# Antibody substitutions against a bacterial MoaD/ThiS family protein

The target is a bacterial member of the MoaD/ThiS family, a group of small ubiquitin-like proteins best known as sulfur carriers.

Target sequence: MKVEVSLYGSLARYLPEGTQGRTVVLDCPDGATVEQVIDQLGIPKPYPTMLLVNGIHADPDTPLNEGDPLALFPPLAGGYNGVPMPKTADCDE

The site centres on a helix bearing Glu35, Gln36, Asp39, Gln40 and Leu41, and on the loop that follows, with Gly42, Pro44, Lys45, Pro46 and Tyr47. Beside these lie Tyr14, Pro16 and a strand running from Leu26 to Cys28, followed by Pro29.

The binder is an antibody Fv. Its residues carry H: for the heavy chain or L: for the light chain, while target residues have no prefix. Numbering is sequential along each chain.

Starting design: VH: QVQLVQSGAEVKKPGASVKVSCKAFGYTNPFYAIHWVRQAPGQGLEWVGWINLNNGIPRYAQKFQGRVTMTRDTSISTAYMELSRLRSDDTAVYYCARYDFSTNIHALDYWGQGTMVTVSS VL: DIQMTQSPSSVSASVGDRVTIACQASQSVSIYLNWYQQRPGKAPQLLIYKASNLFSGVPSRFSGSGSGTDFTLTINSLQPEDFATYYCQQLYSYQPTFGGGTKLEIK

Modelled complex:
């Protein structure tokens, strides 16, 4: 199963070497959850709190399907409410 | 069943390098990492690093950064750990252990038999 | 780095006894705390994962509890094969760390 993962902000450090931009296509086990993709990228706990599957907020145990776009945003360090503004949830586009 | 088999014991002189192998059997998918953990004689367990077998990306403990290299060969389901500039306090049993990305266990569930590396000064 | 402190460092007990081993993390590791058993001359084996879950094939006399910083491993009705060294490990942070170990010896 292939999943398209976009890593925002400081999470971009976990992109495979040589990745163009912020997006990588990962091979995952069929039926993999968001948290299993996070683990496969080597991103440590706690899990990113803003997880978007097809532009919709998801939980770590949400199963993924072939070709699903997954967007991960870092937690805000000392920021407003600790929640980053996702592109799909903001009127900025 | 799931099994990790490591290469045999090694005796090295200070300043040399050693490369230990860890071959996985009974695995049907590449979605795991191999962690390397060492244990000096009479001592506890010390994490050395890990390598993602699917993408080949390693992570090293800060103590070993610059001296350790972890690689893999997916065609034979084998991970490697190479430690350079050996010194006597590198004498230890080196274990490989599996972290399965396809489960929610979040632990080192299967371990190799260990590889004794002796660095004689 | 998250430091893991085990206590006691050793314990002597008899077959049939109940033994409790403690593990403390220097900062929260949520539930991402594992327990391993190591018999003399053997590789470690997974006993408990995510604080309280028994790994496949582990006898029910083993149990784990805790979250955050304070964790325990309990062995009910100690058997001869349980005389070994026990390690806790966090897999929460970038650099996983082990406790110093607790050696369980026959009295």
């Amino acid at each position: 199963m292939k999943v398209e993962v976009s890593l925002y902000g400081s999470l971009a450090r976990y992109l495979p070497e040589g990745t163009q931009g912020r997006t990588v296509v990962l091979d995952c086990p069929d039926g993999a959850t968001v948290e299993q993709v996070i683990d496969q990228l080597g991103i440590p706990k706690p899990y990113p709190t803003m997880l978007l599957v097809n532009g919709i907020h998801a939980d770590p145990d949400t199963p993924l399907n072939e070709g699903d776009p997954l967007a991960l945003f870092p937690p805000l360090a000392g920021g407003y409410n600790g929640v980053p503004m996702p592109k799909t949830a903001d009127c900025d586009e | 069943q799931v099994q990790l088999v490591q290469s045999g014991a090694e005796v090295k002189k200070p300043g040399a390098s050693v490369k230990v192998s860890c071959k996985a059997f009974g695995y049907t998918n590449p979605f795991y990492a191999i962690h390397w953990v060492r244990q000096a004689p009479g001592q506890g367990l010390e994490w050395v690093g890990w390598i993602n077998l699917n993408n080949g990306i390693p992570r090293y403990a800060q103590k070993f950064q610059g001296r350790v290299t972890m690689t893999r060969d997916t065609s034979i389901s084998t991970a490697y750990m190479e430690l350079s500039r050996l010194r006597s306090d590198d004498t230890a049993v080196y274990y490989c252990a599996r972290y399965d990305f396809s489960t929610n266990i979040h632990a080192l569930d299967y371990w190799g038999q260990g590889t004794m590396v002796t660095v004689s000064s | 780095d998250i430091q893991m402190t085990q206590s006691p460092s050793s314990v002597s007990a008899s077959v049939g006894d109940r033994v409790t081993i403690a593990c403390q993390a220097s900062q929260s590791v949520s539930i991402y705390l594992n327990w391993y058993q190591q018999r003399p001359g053997k590789a470690p084996q997974l006993l408990i994962y995510k604080a309280s879950n028994l790994f496949s094939g582990v006898p029910s006399r083993f149990s784990g509890s805790g979250s955050g910083t304070d964790f325990t491993l309990t062995i009910n009705s100690l058997q001869p094969e349980d005389f070994a060294t026990y390690y806790c490990q966090q897999l929460y942070s970038y650099q996983p760390t082990f406790g110093g170990g607790t050696k369980l010896e026959i009295k």

At the start, CDR-H3 faces the helix, and H:Phe31 of CDR-H1 rests against Asp27, Cys28 and Pro29. CDR-H2 reaches Pro16, Gln40 and Gly42, and the light chain covers Tyr14 and the loop around Lys45.

All structures and binding outcomes here are computed predictions, and none comes from an assay. Each step alters the best design so far, called the reference, and is compared with it. The starting design is the first reference.

## Step 1: L:Y92L

L:Y92L is predicted to diminish binding. In CDR-L3, L:Tyr92 makes a backbone-to-backbone hydrogen bond with Lys45 and lies against both Lys45 and Pro46. Leucine keeps the interactions with Lys45 but loses Pro46. Aromatic rings stack well on proline, which may explain the preference, although several heavy-chain contacts also shift. The reference is unchanged.

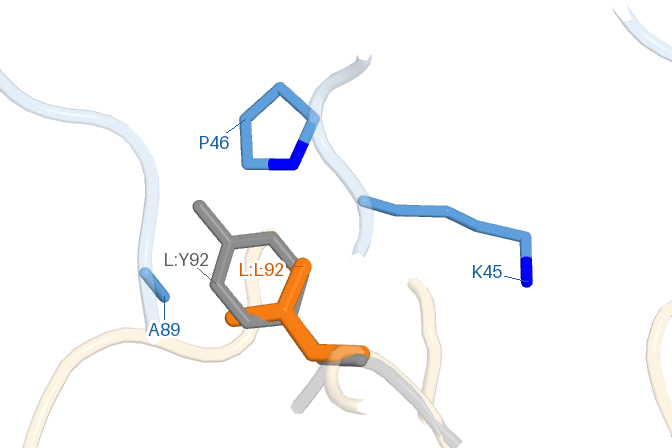
L:Y92L beside Lys45 and Pro46, with the old side chain in gray, the new one in orange and target residues in blue. Each close-up shows one of several predicted models, with close polar atoms joined by dashes; a bond that most other predictions lack is treated as absent in the text.

## Step 2: H:F101N

H:F101N brings a large predicted loss. H:Phe101 of CDR-H3 lies against Asp39 and Gln40 on the helix. The variant cannot be placed reliably on the target, so its contacts are unknown. Even polar residues offer carbon atoms for packing, and a small amide probably covers them less well than a broad ring. Phenylalanine stays.

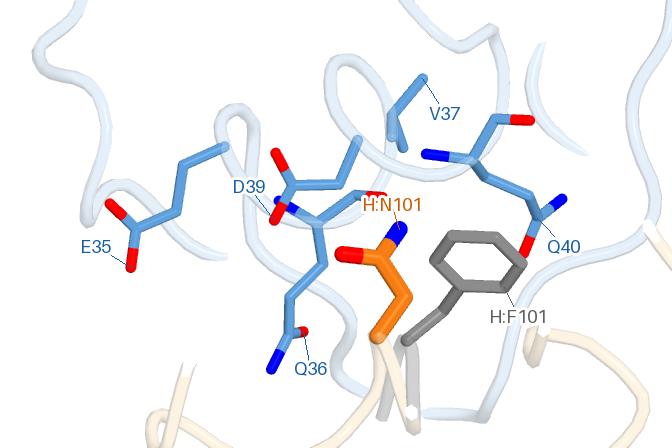
H:F101N against the helix from Glu35 to Gln40.

## Step 3: H:N52T and H:F101T

With H:N52T and H:F101T together, the design ranks far lower and is set aside. In the reference, H:Asn52 of CDR-H2 hydrogen-bonds to the backbone of Gln40, a residue that H:Phe101 also touches. No dependable complex emerges for the variant. Removing the ring could be enough, judging by step 2, but the share of each substitution is unresolved.

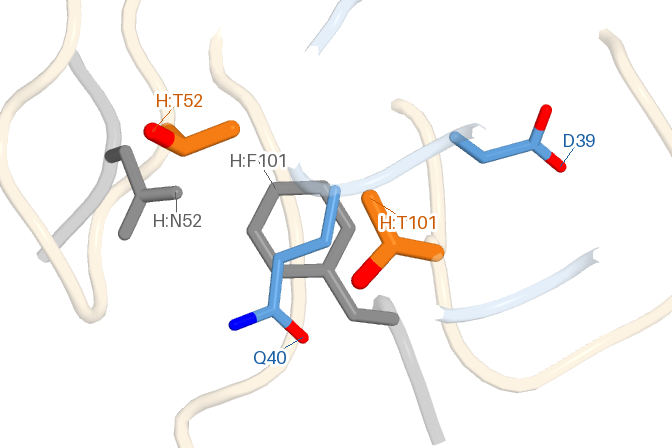
H:N52T and H:F101T near Asp39 and Gln40.

## Step 4: H:R59F

The H:R59F variant is predicted to bind much more weakly. H:Arg59 of CDR-H2 donates a hydrogen bond to the backbone of Gly42, something a phenylalanine side chain cannot do. The variant's binding geometry is uncertain, but the missing donor is a plausible cause. Arginine is retained.

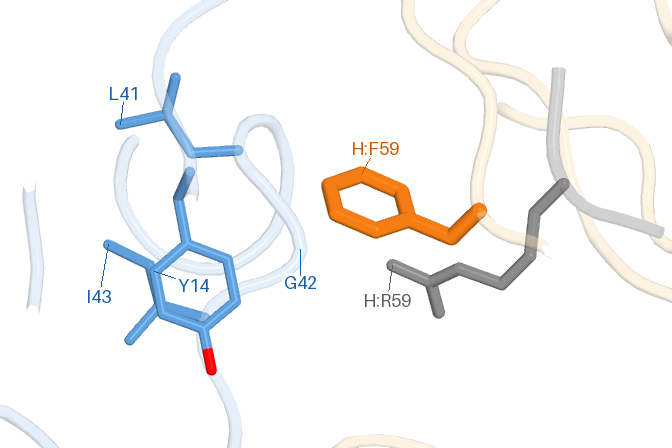
H:R59F with Tyr14, Leu41, Gly42 and Ile43.

## Step 5: H:H106F and L:Y94S

For H:H106F with L:Y94S, the predicted effect is strongly negative. H:His106 of CDR-H3 hydrogen-bonds to Asp39 and Lys45, while L:Tyr94 of CDR-L3 rests on Tyr14 and Pro44. Phenylalanine lacks the polar atoms of histidine, and serine lacks the bulk of tyrosine. Either or both could be responsible, and there is no trustworthy model of the new interface. Neither is kept.

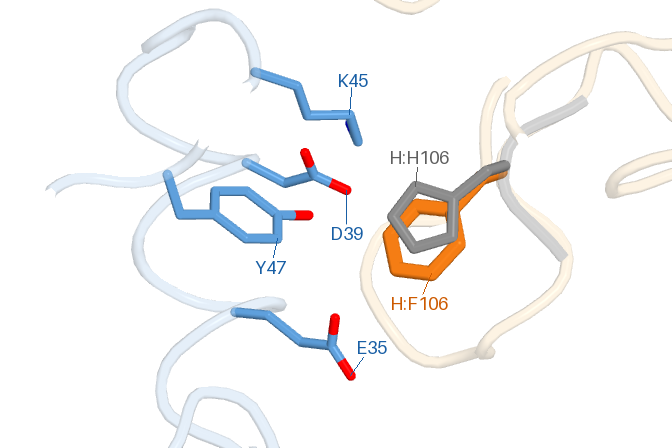
H:H106F among Glu35, Asp39, Lys45 and Tyr47.

## Step 6: H:Y99W

H:Y99W ranks lower than the reference. H:Tyr99 of CDR-H3 is another hydrogen-bond partner of Asp39. Tryptophan is also aromatic, but it is bulkier and holds its donor in a different place, so it may fail to meet the carboxylate. The variant's placement is too uncertain to check this, and tyrosine remains.

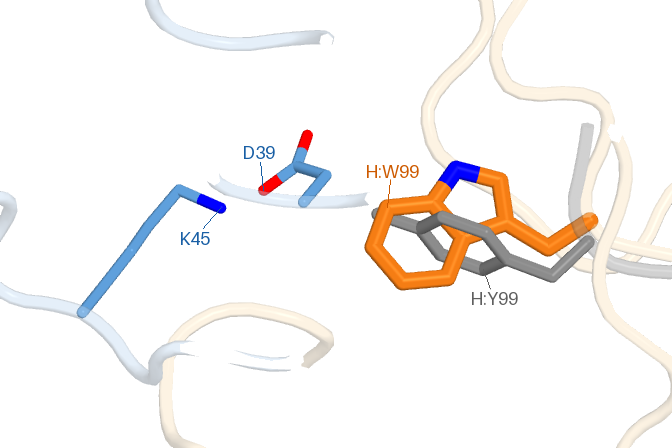
H:Y99W next to Asp39 and Lys45.

## Step 7: H:L53I and H:H106K

Together, H:L53I and H:H106K are predicted to boost binding. Where histidine offers hydrogen bonds to Asp39 and Lys45, H:Lys106 forms salt bridges with both Glu35 and Asp39, which sit one helical turn apart. It also comes close to the like charge of Lys45. Nearby, H:Asn104 gains a hydrogen bond to Gln36.

Pairing a positive charge with two acids is the likeliest explanation, since neither leucine nor isoleucine at H:53 in CDR-H2 touches the target steadily. The substitutions arrive together, however, so their contributions cannot be separated. Both enter the new reference.

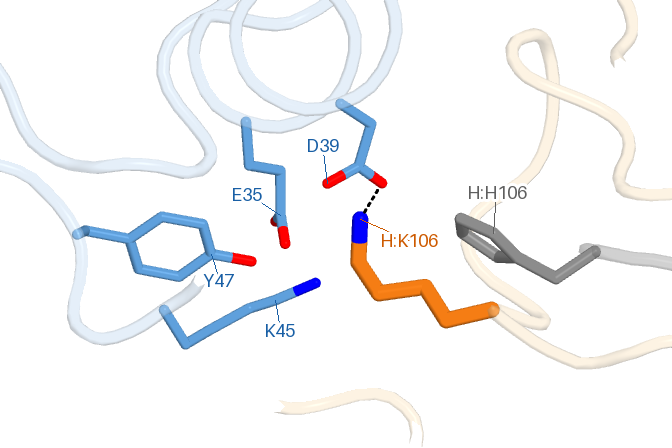
H:H106K with Glu35, Asp39, Lys45 and Tyr47.

## Step 8: L:Y32R and L:Y92A

Combining L:Y32R with L:Y92A gives a large predicted loss. In the reference, both tyrosines lie against Lys45. L:Tyr32 of CDR-L1 also hydrogen-bonds to Tyr47, and L:Tyr92 covers Pro46. The variant has no well-defined binding mode. Arginine may repel Lys45 and alanine offers little surface for packing, so either could contribute. Both tyrosines stay.

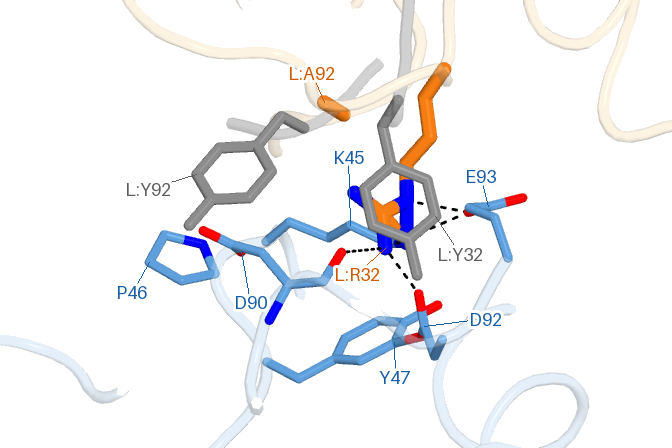
L:Y32R and L:Y92A around Lys45, Pro46 and Tyr47.

## Step 9: H:K106G

H:K106G is predicted to diminish binding sharply. Glycine has no side chain to bridge Glu35 and Asp39, and it may also loosen CDR-H3. Although the new contacts cannot be read reliably, this single substitution indicates that the reference depends heavily on the side chain at H:106. Lysine is kept.

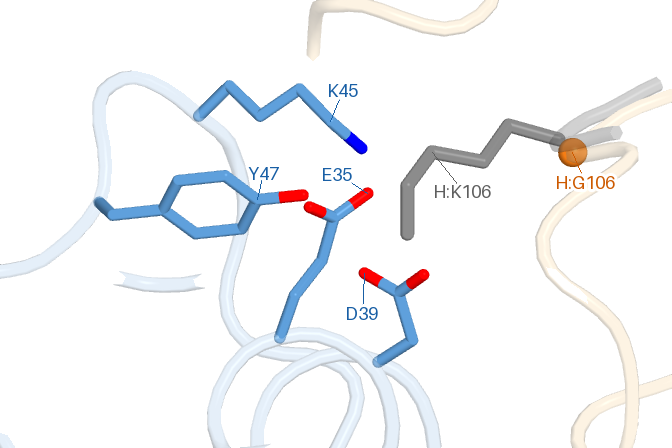
H:K106G facing Glu35, Asp39, Lys45 and Tyr47.

## Step 10: L:Y94L

L:Y94L leaves predicted binding about the same. In the current reference L:Tyr94 leans on Tyr14, whereas leucine settles against Pro44. One hydrophobic contact appears to replace another, suggesting that this position does not require a ring. With no clear advantage for leucine, the reference keeps tyrosine.

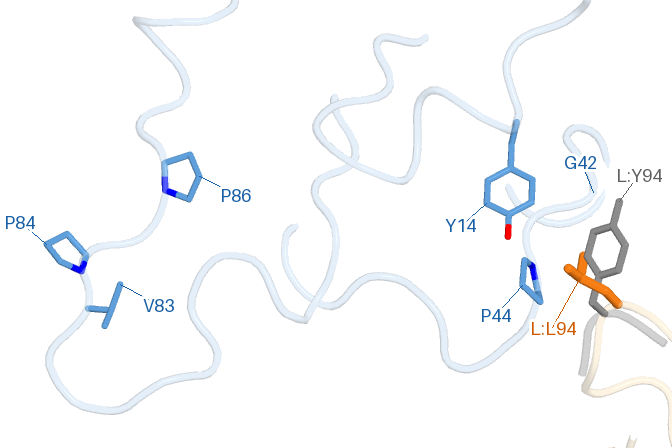
L:Y94L near Tyr14, Gly42 and Pro44.

## Step 11: L:S93V

The predicted effect of L:S93V is negative. L:Ser93 only grazes Pro44, and valine makes similarly faint contact with Pro44 and Lys45. Elsewhere, H:Lys106 gains packing against Asp39, but L:Tyr94 loses its contact with Tyr14. The branched side chain may disturb the shape of CDR-L3, though the contacts do not settle the cause. Serine stays.

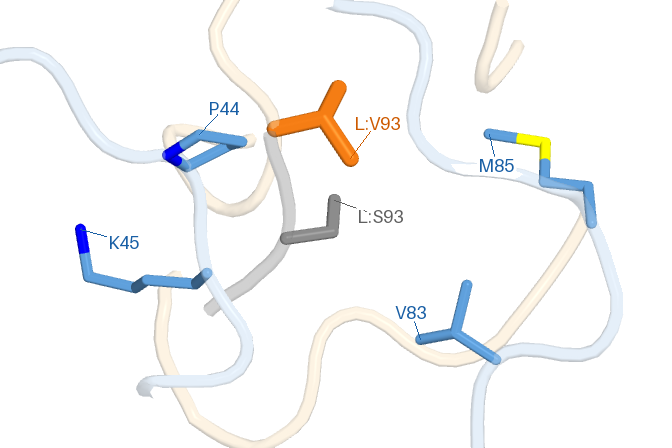
L:S93V beside Pro44 and Lys45.

## Step 12: H:Y99D and H:K106F

The design carrying H:Y99D and H:K106F ranks far lower and is dropped. In the reference, H:Tyr99 both hydrogen-bonds to and rests against Asp39, and H:Lys106 pairs with Glu35 and Asp39. The variant yields no credible bound arrangement. Adding a negative charge while removing a positive one probably suits this acidic face poorly.

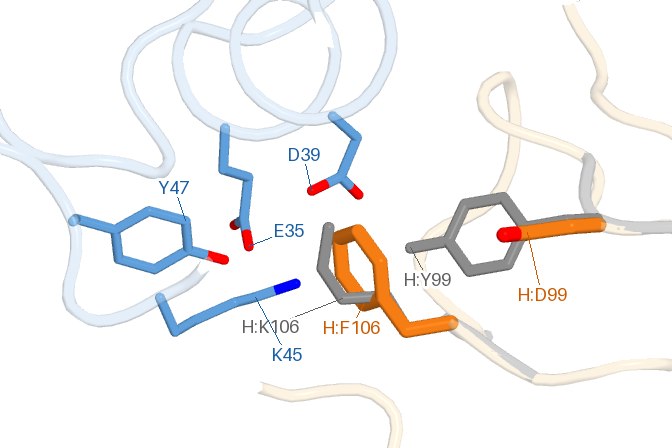
H:Y99D and H:K106F opposite Glu35, Asp39, Lys45 and Tyr47.

## Step 13: L:Y92L

Made on the current reference, L:Y92L gives a design predicted to bind much more weakly. As in step 1, leucine preserves the backbone hydrogen bond and packing with Lys45 but gives up Pro46. This time L:Tyr94 also parts from Tyr14. Losing Pro46 in both backgrounds strengthens the inference that the ring matters there, and tyrosine is retained.

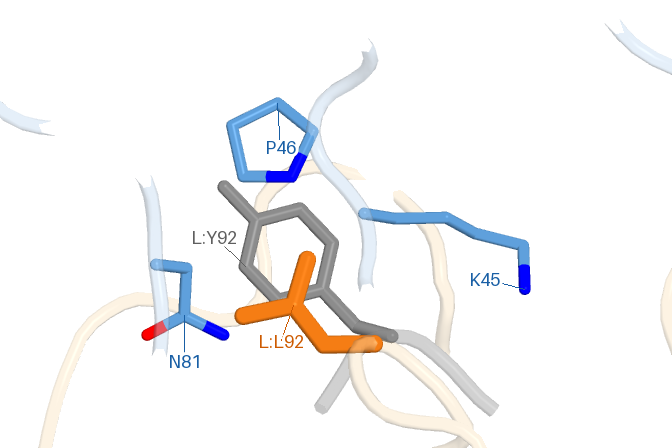
L:Y92L alongside Lys45 and Pro46.

## Step 14: H:N29F and H:K106S

H:N29F with H:K106S has a strongly negative predicted effect. H:Asn29 of CDR-H1 has no persistent target contact, while H:Lys106 supplies the salt bridges to the helix. Where the variant sits is unclear. A short, neutral serine cannot replace those bridges, which fits step 9, but a cost from H:N29F cannot be excluded. Neither is carried forward.

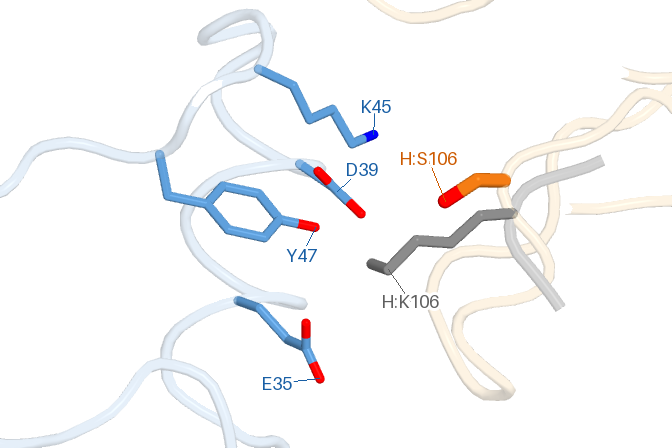
H:K106S near Glu35, Asp39, Lys45 and Tyr47.

## Step 15: H:P58R

H:P58R brings a large predicted gain. Neither proline nor arginine at this CDR-H2 position makes steady contact with the target, and the one added contact is between the neighbouring H:Ile57 and Leu41. That alone hardly explains so large an effect. Proline restricts the backbone and lacks an amide hydrogen, so replacing it may let H:Ile57 and H:Arg59 sit more favorably. Whether arginine itself matters is untested. This variant becomes the reference.

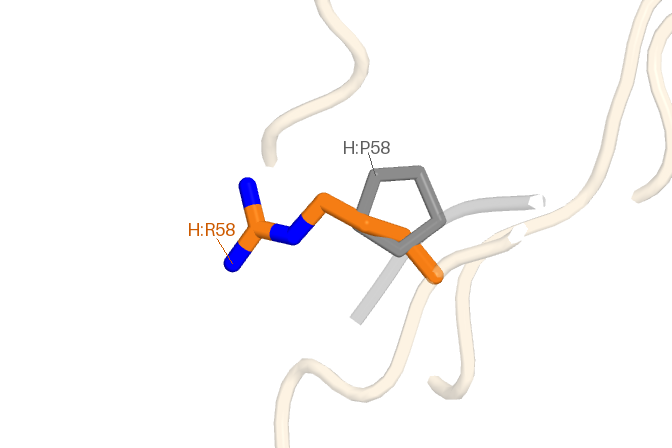
H:P58R, with no target residue near enough to be drawn.

## Step 16: H:Y99R and H:T103R

H:Y99R and H:T103R together are predicted to diminish binding greatly. H:Arg99 still lies against Asp39 and trades the tyrosine's hydrogen bond for a salt bridge. H:Arg103 in CDR-H3, like the threonine it replaces, only brushes Gln36.

The wider interface changes more. The light chain gains contacts with Glu35 and Gly42, but H:Asn52 loses its hydrogen bond to Gln40, and H:Ser102 and H:Asn104 lose theirs to Gln36. H:Lys106 also comes close to Lys45. Two more long, positive side chains may crowd the loop, so that the new salt bridge fails to repay the disruption. The reference stands.

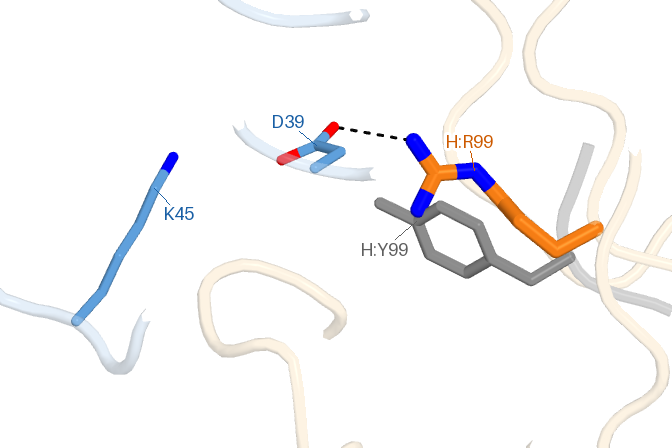
H:Y99R beside Asp39 and Lys45.

## The final design

The best design overall is the reference from step 15, carrying H:L53I, H:P58R and H:H106K. It is predicted to bind much more tightly than the starting design, and its interface is modelled with confidence.

Final design: VH: QVQLVQSGAEVKKPGASVKVSCKAFGYTNPFYAIHWVRQAPGQGLEWVGWININNGIRRYAQKFQGRVTMTRDTSISTAYMELSRLRSDDTAVYYCARYDFSTNIKALDYWGQGTMVTVSS VL: DIQMTQSPSSVSASVGDRVTIACQASQSVSIYLNWYQQRPGKAPQLLIYKASNLFSGVPSRFSGSGSGTDFTLTINSLQPEDFATYYCQQLYSYQPTFGGGTKLEIK

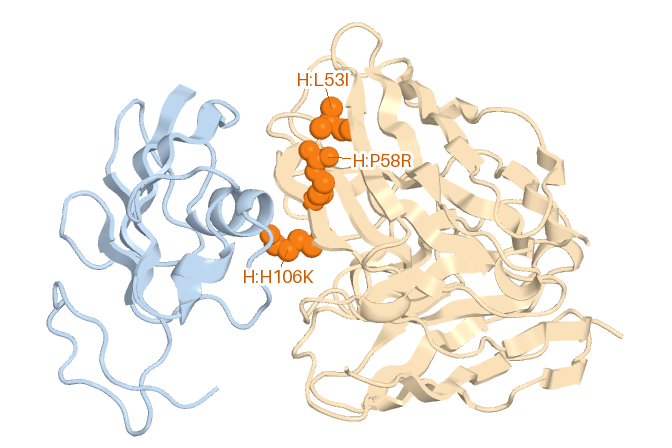
The whole final complex, with the target in pale blue, the binder in pale orange and the side chains of H:L53I, H:P58R and H:H106K as orange spheres.

## What this target wants from a binder

On the helix, the predictions favor a CDR-H3 built around Asp39: a long, positive side chain at H:106 that also reaches Glu35, a tyrosine donor at H:99, and an aromatic ring at H:101 across Asp39 and Gln40. Hydrogen bonds from the H:Ser102 backbone and H:Asn104 to Gln36 complete this patch.

Along the following loop, they favor tyrosine at L:92 over Lys45 and Pro46, with L:Tyr32 also against Lys45. Serine is preferred to valine at L:93, while L:94 accepts either tyrosine or leucine. In CDR-H2, the favored design has hydrogen-bond donors at H:52 and H:59 for the target's backbone, and arginine in place of proline at H:58, a position that matters without steadily touching the target.

The predictions argue against stripping the rings from H:101 or L:92, removing the donor at H:59, or cutting away the lysine at H:106. They also disfavor the tested pairs that make CDR-H3 more acidic or load it with extra arginines. Positive charge appears to help where it meets the helix's acids and leaves the surrounding hydrogen bonds intact.